# A minibinder for chloroplast ribosomal protein S16

The target is the chloroplastic 30S ribosomal protein S16 of green plants (Viridiplantae), a component of the small ribosomal subunit. Its binding site spans strands, helices and loops, and mixes hydrophobic patches with many basic side chains.

Target sequence: MGMVRIRLARFGRKNLPFYRIFVADSRSPRDGKHLEVVGHYNPLPGKDGMKRIGVNSDRIKYWLSVGAQPSDTVRRLLNKAGILPAPPVPHMPKKGPNP

Starting binder, 94 residues: DEEFDEYAAANYALAYMAYKYDGEKFLKKLKEVAEEEGIDFSEEKFKKKMERVKKLLSEDDYEILSDFYEEKKEEIENDKEWLREVVRIFKENQ

Predicted structure:
């Protein structure tokens, strides 16, 4: 098995956003082939009070222990969930009509 | 105060990232797909929707989505099916 990564992806058919945290082989060119779904993320408040960051800590810790590499997005999510230290500040230059 | 269903919320949060990165380019793309779909697209109403998303989006969530958008920018910007979905959601949630 090649290097394993933990990524955030838009879940569902036709790339419809519904964010899932998943484990996949690093050689996979797309988000559709995964080994395990280990969490979810909702960036805005939901109607039913559901936790906005839900993670399976035991499964994530297992994958980390066997060398899985989380993306910067996932590192930030795992930091908010108390599993990893904070990653570097994201680089997204402001452009357009943002105040 | 205002709530979206989770499907609309997920799409609008990502739309806000694209809008913030290059709003002029993003609005042009949305207008193009709205014309293809036969949907009347108001830039003014869309900007108001983005202001609401901005108010709901915490600094932490902004950072998370910024990382995500940076990782997948080319995929997202070229995803015509997603652009159409944003326009359809906007029509339904005027």
């Amino acid at each position: 098995m090649g290097m394993v990564r933990i990524r955030l992806a838009r879940f569902g058919r036709k790339n419809l956003p519904f964010y899932r945290i998943f484990v996949a082989d690093s050689r996979s060119p797309r988000d559709g082939k995964h080994l395990e779904v280990v969490g979810h993320y909702n960036p805005l408040p939901g109607k039913d009070g559901m936790k906005r960051i839900g993670v399976n800590s035991d499964r994530i810790k297992y994958w980390l222990s066997v060398g899985a590499q989380p993306s910067d997005t996932v590192r930030r999510l795992l930091n908010k969930a108390g599993i990893l230290p904070a990653p570097p500040v994201p680089h997204m230059p402001k452009k357009g009509p943002n105040p | 105060d205002e709530e979206f269903d989770e499907y609309a919320a997920a799409n609008y949060a990502l739309a806000y990232m694209a809008y913030k990165y290059d709003g002029e380019k993003f609005l042009k793309k949305l207008k193009e797909v709205a014309e293809e779909e036969g949907i009347d697209f108001s830039e003014e109403k869309f900007k108001k929707k983005m202001e609401r998303v901005k108010k709901l989006l915490s600094e932490d969530d902004y950072e998370i989505l910024s990382d995500f958008y940076e990782e997948k920018k080319e995929e997202i910007e070229n995803d015509k099916e997603w652009l159409r979905e944003v326009v359809r959601i906007f029509k339904e949630n005027q």

Target residues are labelled as such; all others belong to the binder. Initially, the binder's helix 1 lies against target Tyr19, Pro43 and Leu44. Its helix 4 sets Ile64, Leu65 and Phe68 against the target, while nearby acidic residues pair with target Arg10, Arg52, Arg76 and Lys80.

Every structure, gain and loss described here is computed rather than measured. Each design is made from the baseline, meaning the best design so far, and compared with it.

1. K20R+D22A changes two helix 1 residues that have no stable contact with the target. Under these mutations, the binder's predicted affinity moves upward. Arg20 hydrogen-bonds to the backbone of target Lys94, in the C-terminal tail, while Ala22 stays unengaged. The new bond may explain the gain, though neither mutation is tested alone. Both enter the baseline.

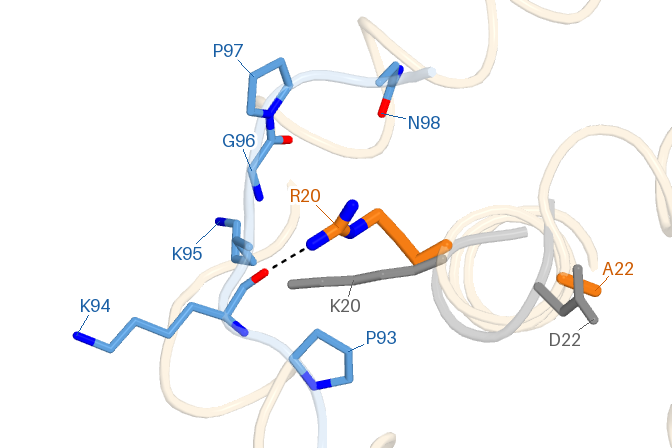
K20R+D22A and target residues Pro93 to Asn98, with old side chains gray, new ones orange and target residues blue. Throughout, dashed lines are the polar contacts of just the one model drawn; some don't hold up in repeat predictions, and the text doesn't count them.

2. Y16L+E63N replaces Tyr16, which grazes target Lys95, and Glu63, which forms a salt bridge with target Arg76. Introduced into the baseline, the pair produces a large predicted loss in binding. Leu16 only brushes target Pro99, and Asn63 rests against target Arg76 and Pro90. A neutral amide cannot keep the salt bridge, which may be part of the cost.

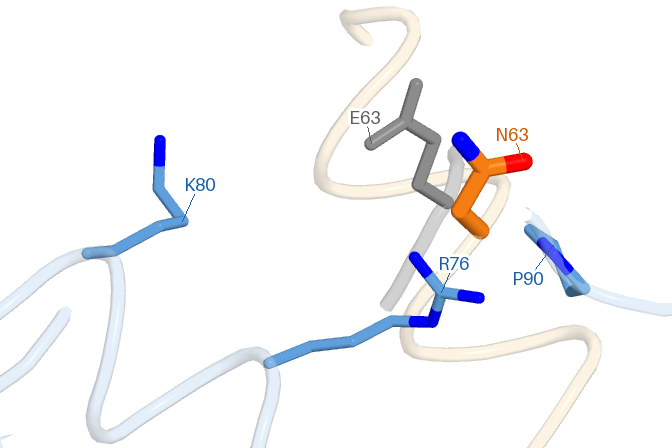
E63N with target Arg76, Lys80 and Pro90.

3. Y16Q+L56Y changes Tyr16 again, along with Leu56 of helix 3, which lightly touches target Leu44 and Pro45. Under this pair, computed affinity goes down sharply. Gln16 has no lasting contact, and although Tyr56 meets target Leu44, Ala10 and Ala13 lose packing. Both designs lacking Tyr16 fare poorly, but neither isolates its role.

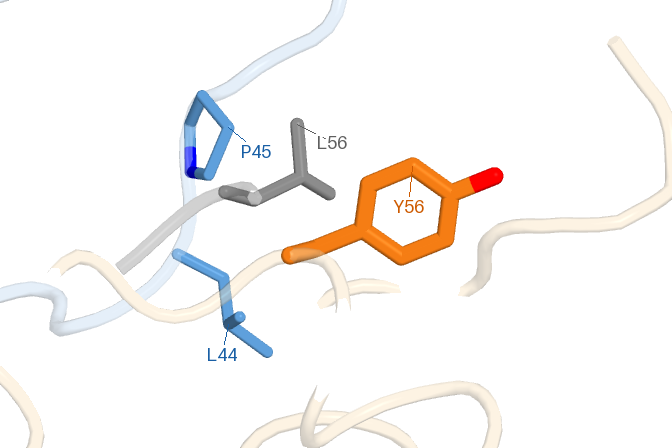
L56Y with target Leu44 and Pro45.

4. D67W replaces a helix 4 aspartate that touches target Asp72 and Thr73 and pairs with target Arg76. The variant behaves as a compromised binder in the model. Trp67 keeps those neighbours and hydrogen-bonds through its backbone to target Thr73, but the salt bridge is gone. Bulk seems a poor substitute for charge here.

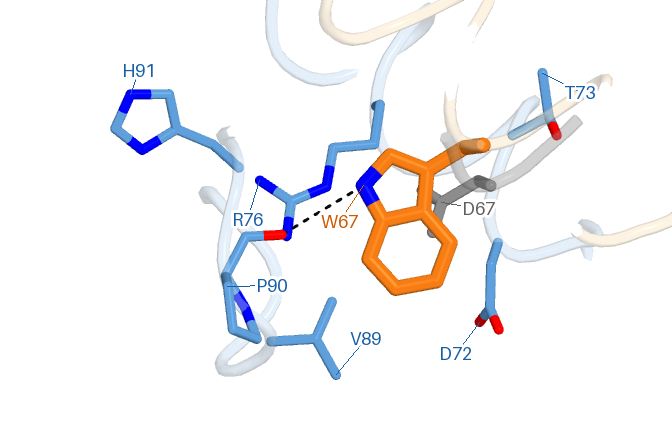
D67W with target Asp72, Thr73, Arg76 and Pro90.

5. E75F+E81D alters Glu75, salt-bridged to target Arg10, and Glu81 of helix 5, which has no steady partner. One would expect this variant to bind far more weakly than the baseline. Neither new residue engages the target, so the lost charge pair is a plausible cause, although aspartate also suits helices less well than glutamate.

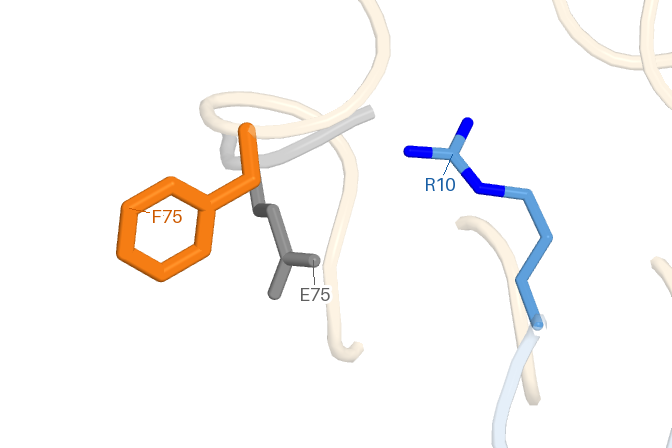
E75F with target Arg10.

6. Y19I+E71R replaces the binder's Tyr19, which lies against target Pro99, and Glu71 of helix 4, which hydrogen-bonds to target Thr73. What the pair does, basically, is greatly reduce predicted binding. The binder can no longer be placed reliably, so contacts cannot show which mutation is responsible.

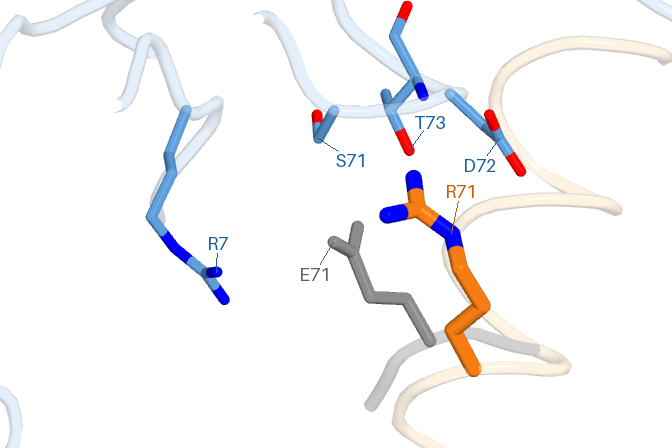
E71R laid onto the baseline pose, with target Arg7, Ser71, Asp72 and Thr73.

7. E71K changes only the glutamate that bonds to target Thr73. Under E71K, modelled affinity moves steeply downward, and no dependable pose emerges. Lysine's side chain cannot accept a hydrogen bond and brings positive charge to an already basic target; either could explain the loss.

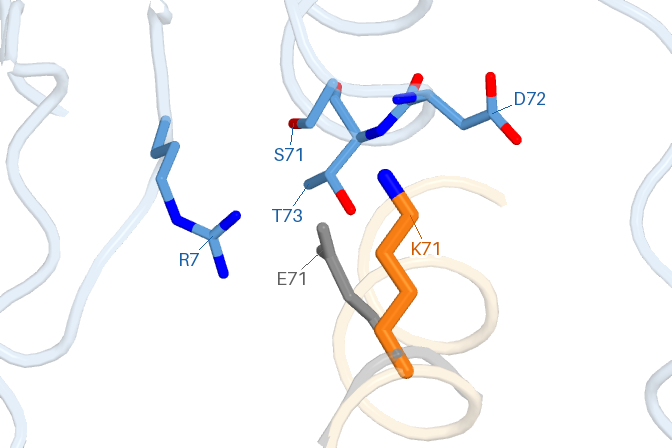
E71K overlaid on the baseline pose, with target Arg7, Ser71, Asp72 and Thr73.

8. A9W enlarges a helix 1 alanine that touches target Leu44. Introduced into the baseline, it produces a predicted gain in binding. Trp9 spreads across target Pro43, Leu44 and Pro45, and elsewhere Tyr16 gains a hydrogen bond to target Asn98. The broad indole ring probably covers this nonpolar loop better than a methyl group can. A9W joins K20R+D22A in the baseline.

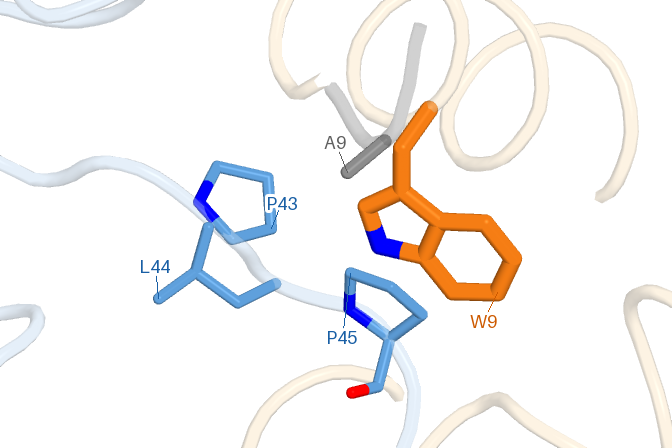
A9W with target Pro43, Leu44 and Pro45.

9. L14W+L57A changes Leu14 of helix 1, which skims target Arg10 and Tyr19, and loop residue Leu57, whose backbone bonds to target Lys95. Under these mutations, predicted affinity goes down heavily, leaving no trustworthy pose. Crowding by tryptophan or lost support for the loop is conceivable, but neither can be confirmed.

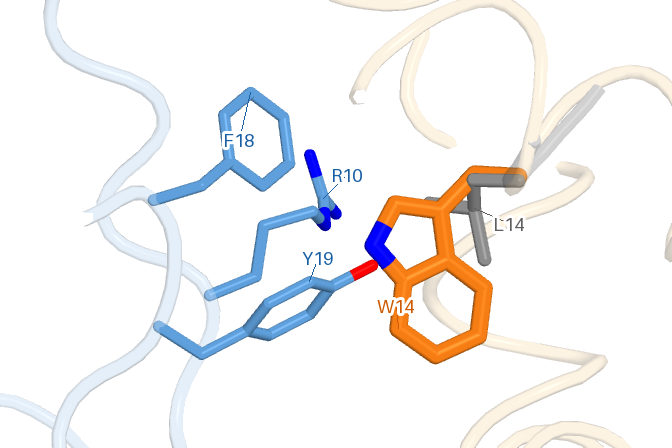
L14W placed on the baseline pose, with target Arg10, Phe18 and Tyr19.

10. D60V+Y62W alters the start of helix 4. Asp60 pairs with target Lys80, while Tyr62 hydrogen-bonds to the backbone of target Pro93 and lies along target Lys94 and Lys95. The variant is predicted to behave as a poorer binder. Val60 still touches target Lys80, without the salt bridge, and Trp62 moves to target Pro90 and Met92. Either lost polar contact could matter.

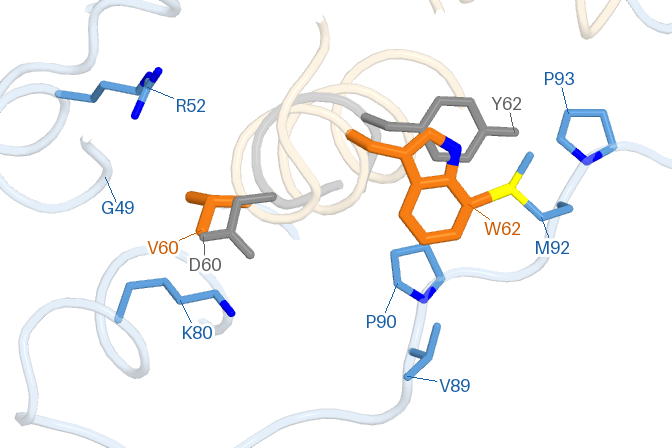
D60V+Y62W with target Arg52, Lys80, Pro90, Met92 and Pro93.

11. G23P+Y62K replaces a loop glycine in faint contact with target Pro99, plus the tyrosine holding the target's tail. One would expect this variant to bind much more weakly than the baseline. Neither new residue keeps a contact, and the binder shifts position. Proline may strain the loop, and lysine may be repelled by the basic tail.

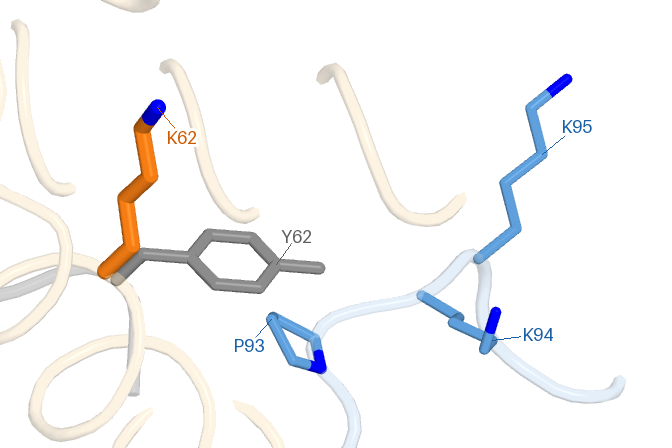
Y62K with target Pro93, Lys94 and Lys95.

12. Y62L changes only the tyrosine that engages target Pro93, Lys94 and Lys95. Its basic effect is to reduce predicted binding. Leu62 finds no stable partner, and the binder's Tyr16 and Tyr19 lose their contacts with target Asn98. This suggests that holding the tail takes more than a hydrophobic side chain.

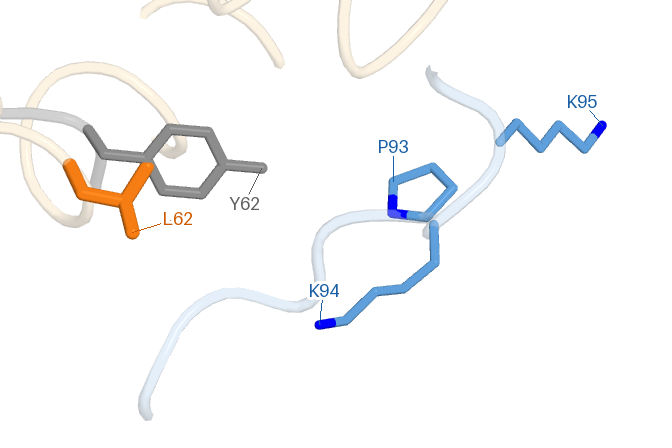
Y62L with target Pro93, Lys94 and Lys95.

13. W9V+Y62I replaces both the tryptophan covering target Pro43 to Pro45 and the tyrosine on the target's tail. Under this pair, computed affinity moves far downward. Val9 reaches only target Leu44, and Ile62 makes no lasting contact. The drop is larger than with Y62L, consistent with weakening two patches at once, though isoleucine may carry its own cost.

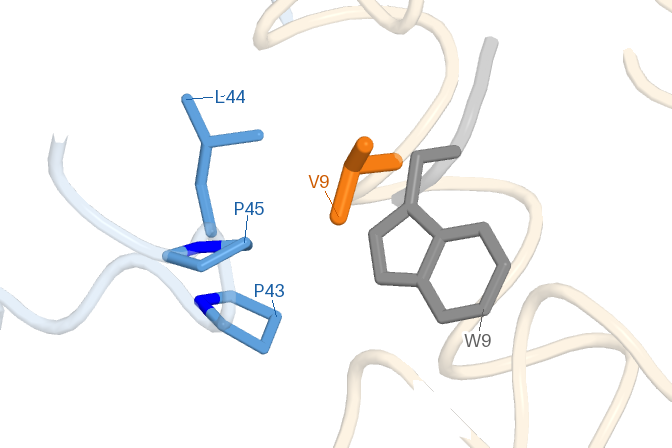
W9V with target Pro43, Leu44 and Pro45.

14. Y62F+L65F removes the hydroxyl from the tail-binding Tyr62 and enlarges Leu65, which sits against target Tyr19. Introduced into the baseline, the pair produces a large computed loss in binding. Phe62 touches target Met92 and lacks the bond to target Pro93. Phe65 reaches target Tyr19, Tyr41 and Pro43, while Tyr7 and Ala10 lose contact with target Phe18. The missing hydroxyl, a disturbed helix 1, or both may be responsible.

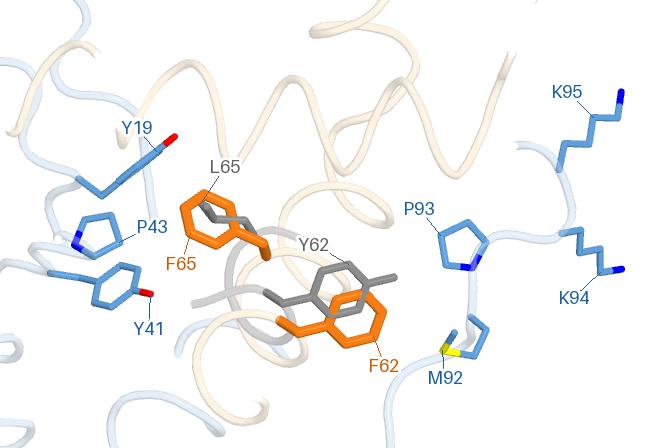
Y62F+L65F with target Tyr19, Tyr41, Pro43 and Met92 to Lys95.

15. E71P replaces Glu71, which now hydrogen-bonds to target Thr73 and to the backbone of target Asp72 and Thr73. Under E71P, predicted affinity goes down sharply. Pro71 holds no steady contact, and the pose shifts. Proline removes the carboxylate and probably distorts helix 4 as well.

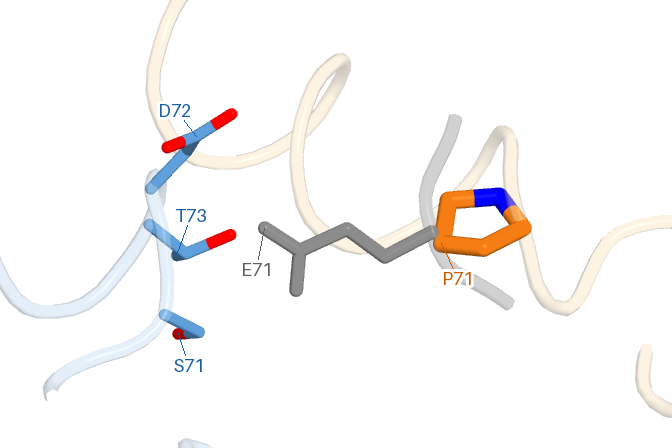
E71P with target Ser71, Asp72 and Thr73.

16. K54E reverses the charge of a helix 3 lysine that lies against target Lys95 and hydrogen-bonds to it and to target Gly96. In the model, the variant behaves as a weaker binder. Glu54 merely touches target Gly96, and Tyr16 and Glu51 lose their bonds to target Asn98. Specific hydrogen bonds apparently count for more here than general attraction to a basic tail.

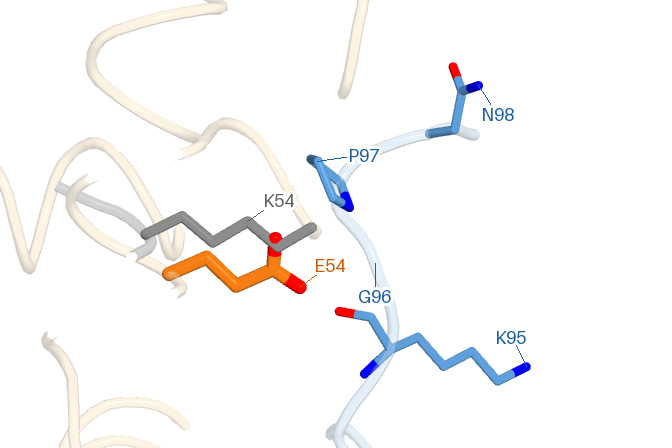
K54E with target Lys95, Gly96, Pro97 and Asn98.

17. E71R, now alone, replaces the glutamate bonded to target Asp72 and Thr73. One would expect this variant to bind far more weakly than the baseline. As with lysine, no reliable pose is found. The likeliest common cause for arginine, lysine and proline is the loss of a hydrogen-bond acceptor at the start of a target helix.

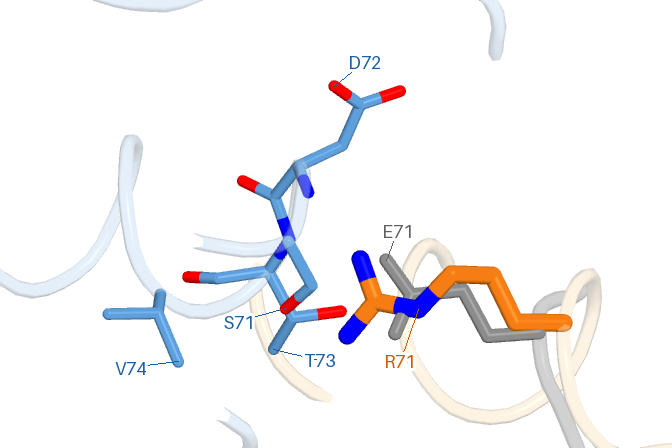
E71R superimposed on the baseline pose, with target Ser71, Asp72, Thr73 and Val74.

The best design overall is design 8, carrying A9W+K20R+D22A. It is predicted to bind far better than the starting binder, and its interface is modelled with confidence.

Final sequence: DEEFDEYAWANYALAYMAYRYAGEKFLKKLKEVAEEEGIDFSEEKFKKKMERVKKLLSEDDYEILSDFYEEKKEEIENDKEWLREVVRIFKENQ

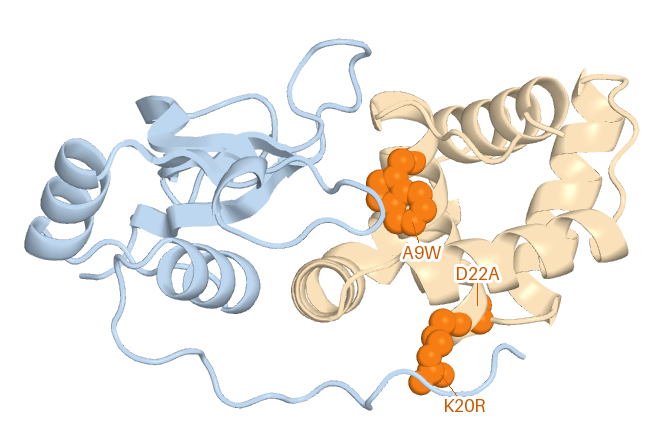
The final complex, with the target pale blue, the binder pale orange and the side chains changed by A9W+K20R+D22A as orange spheres.

The predictions favor a large aromatic side chain at binder position 9, over target Pro43 to Pro45, and glutamate at 71, facing target Asp72 and Thr73. Along the target's tail they favor tyrosine at 62, lysine at 54 and probably arginine at 20, whose gain comes together with Ala22. On helix 4, Ile64, Leu65 and Phe68 supply hydrophobic packing, while Asp60, Asp61, Glu63 and Asp67 meet target Arg52, Arg76 and Lys80; of these binder residues, only Asp67 is tested alone. The predictions argue against positive charge or proline at 71, against trading salt bridges for neutral bulk, and against mutations that loosen the hydrogen bonds to the target's tail.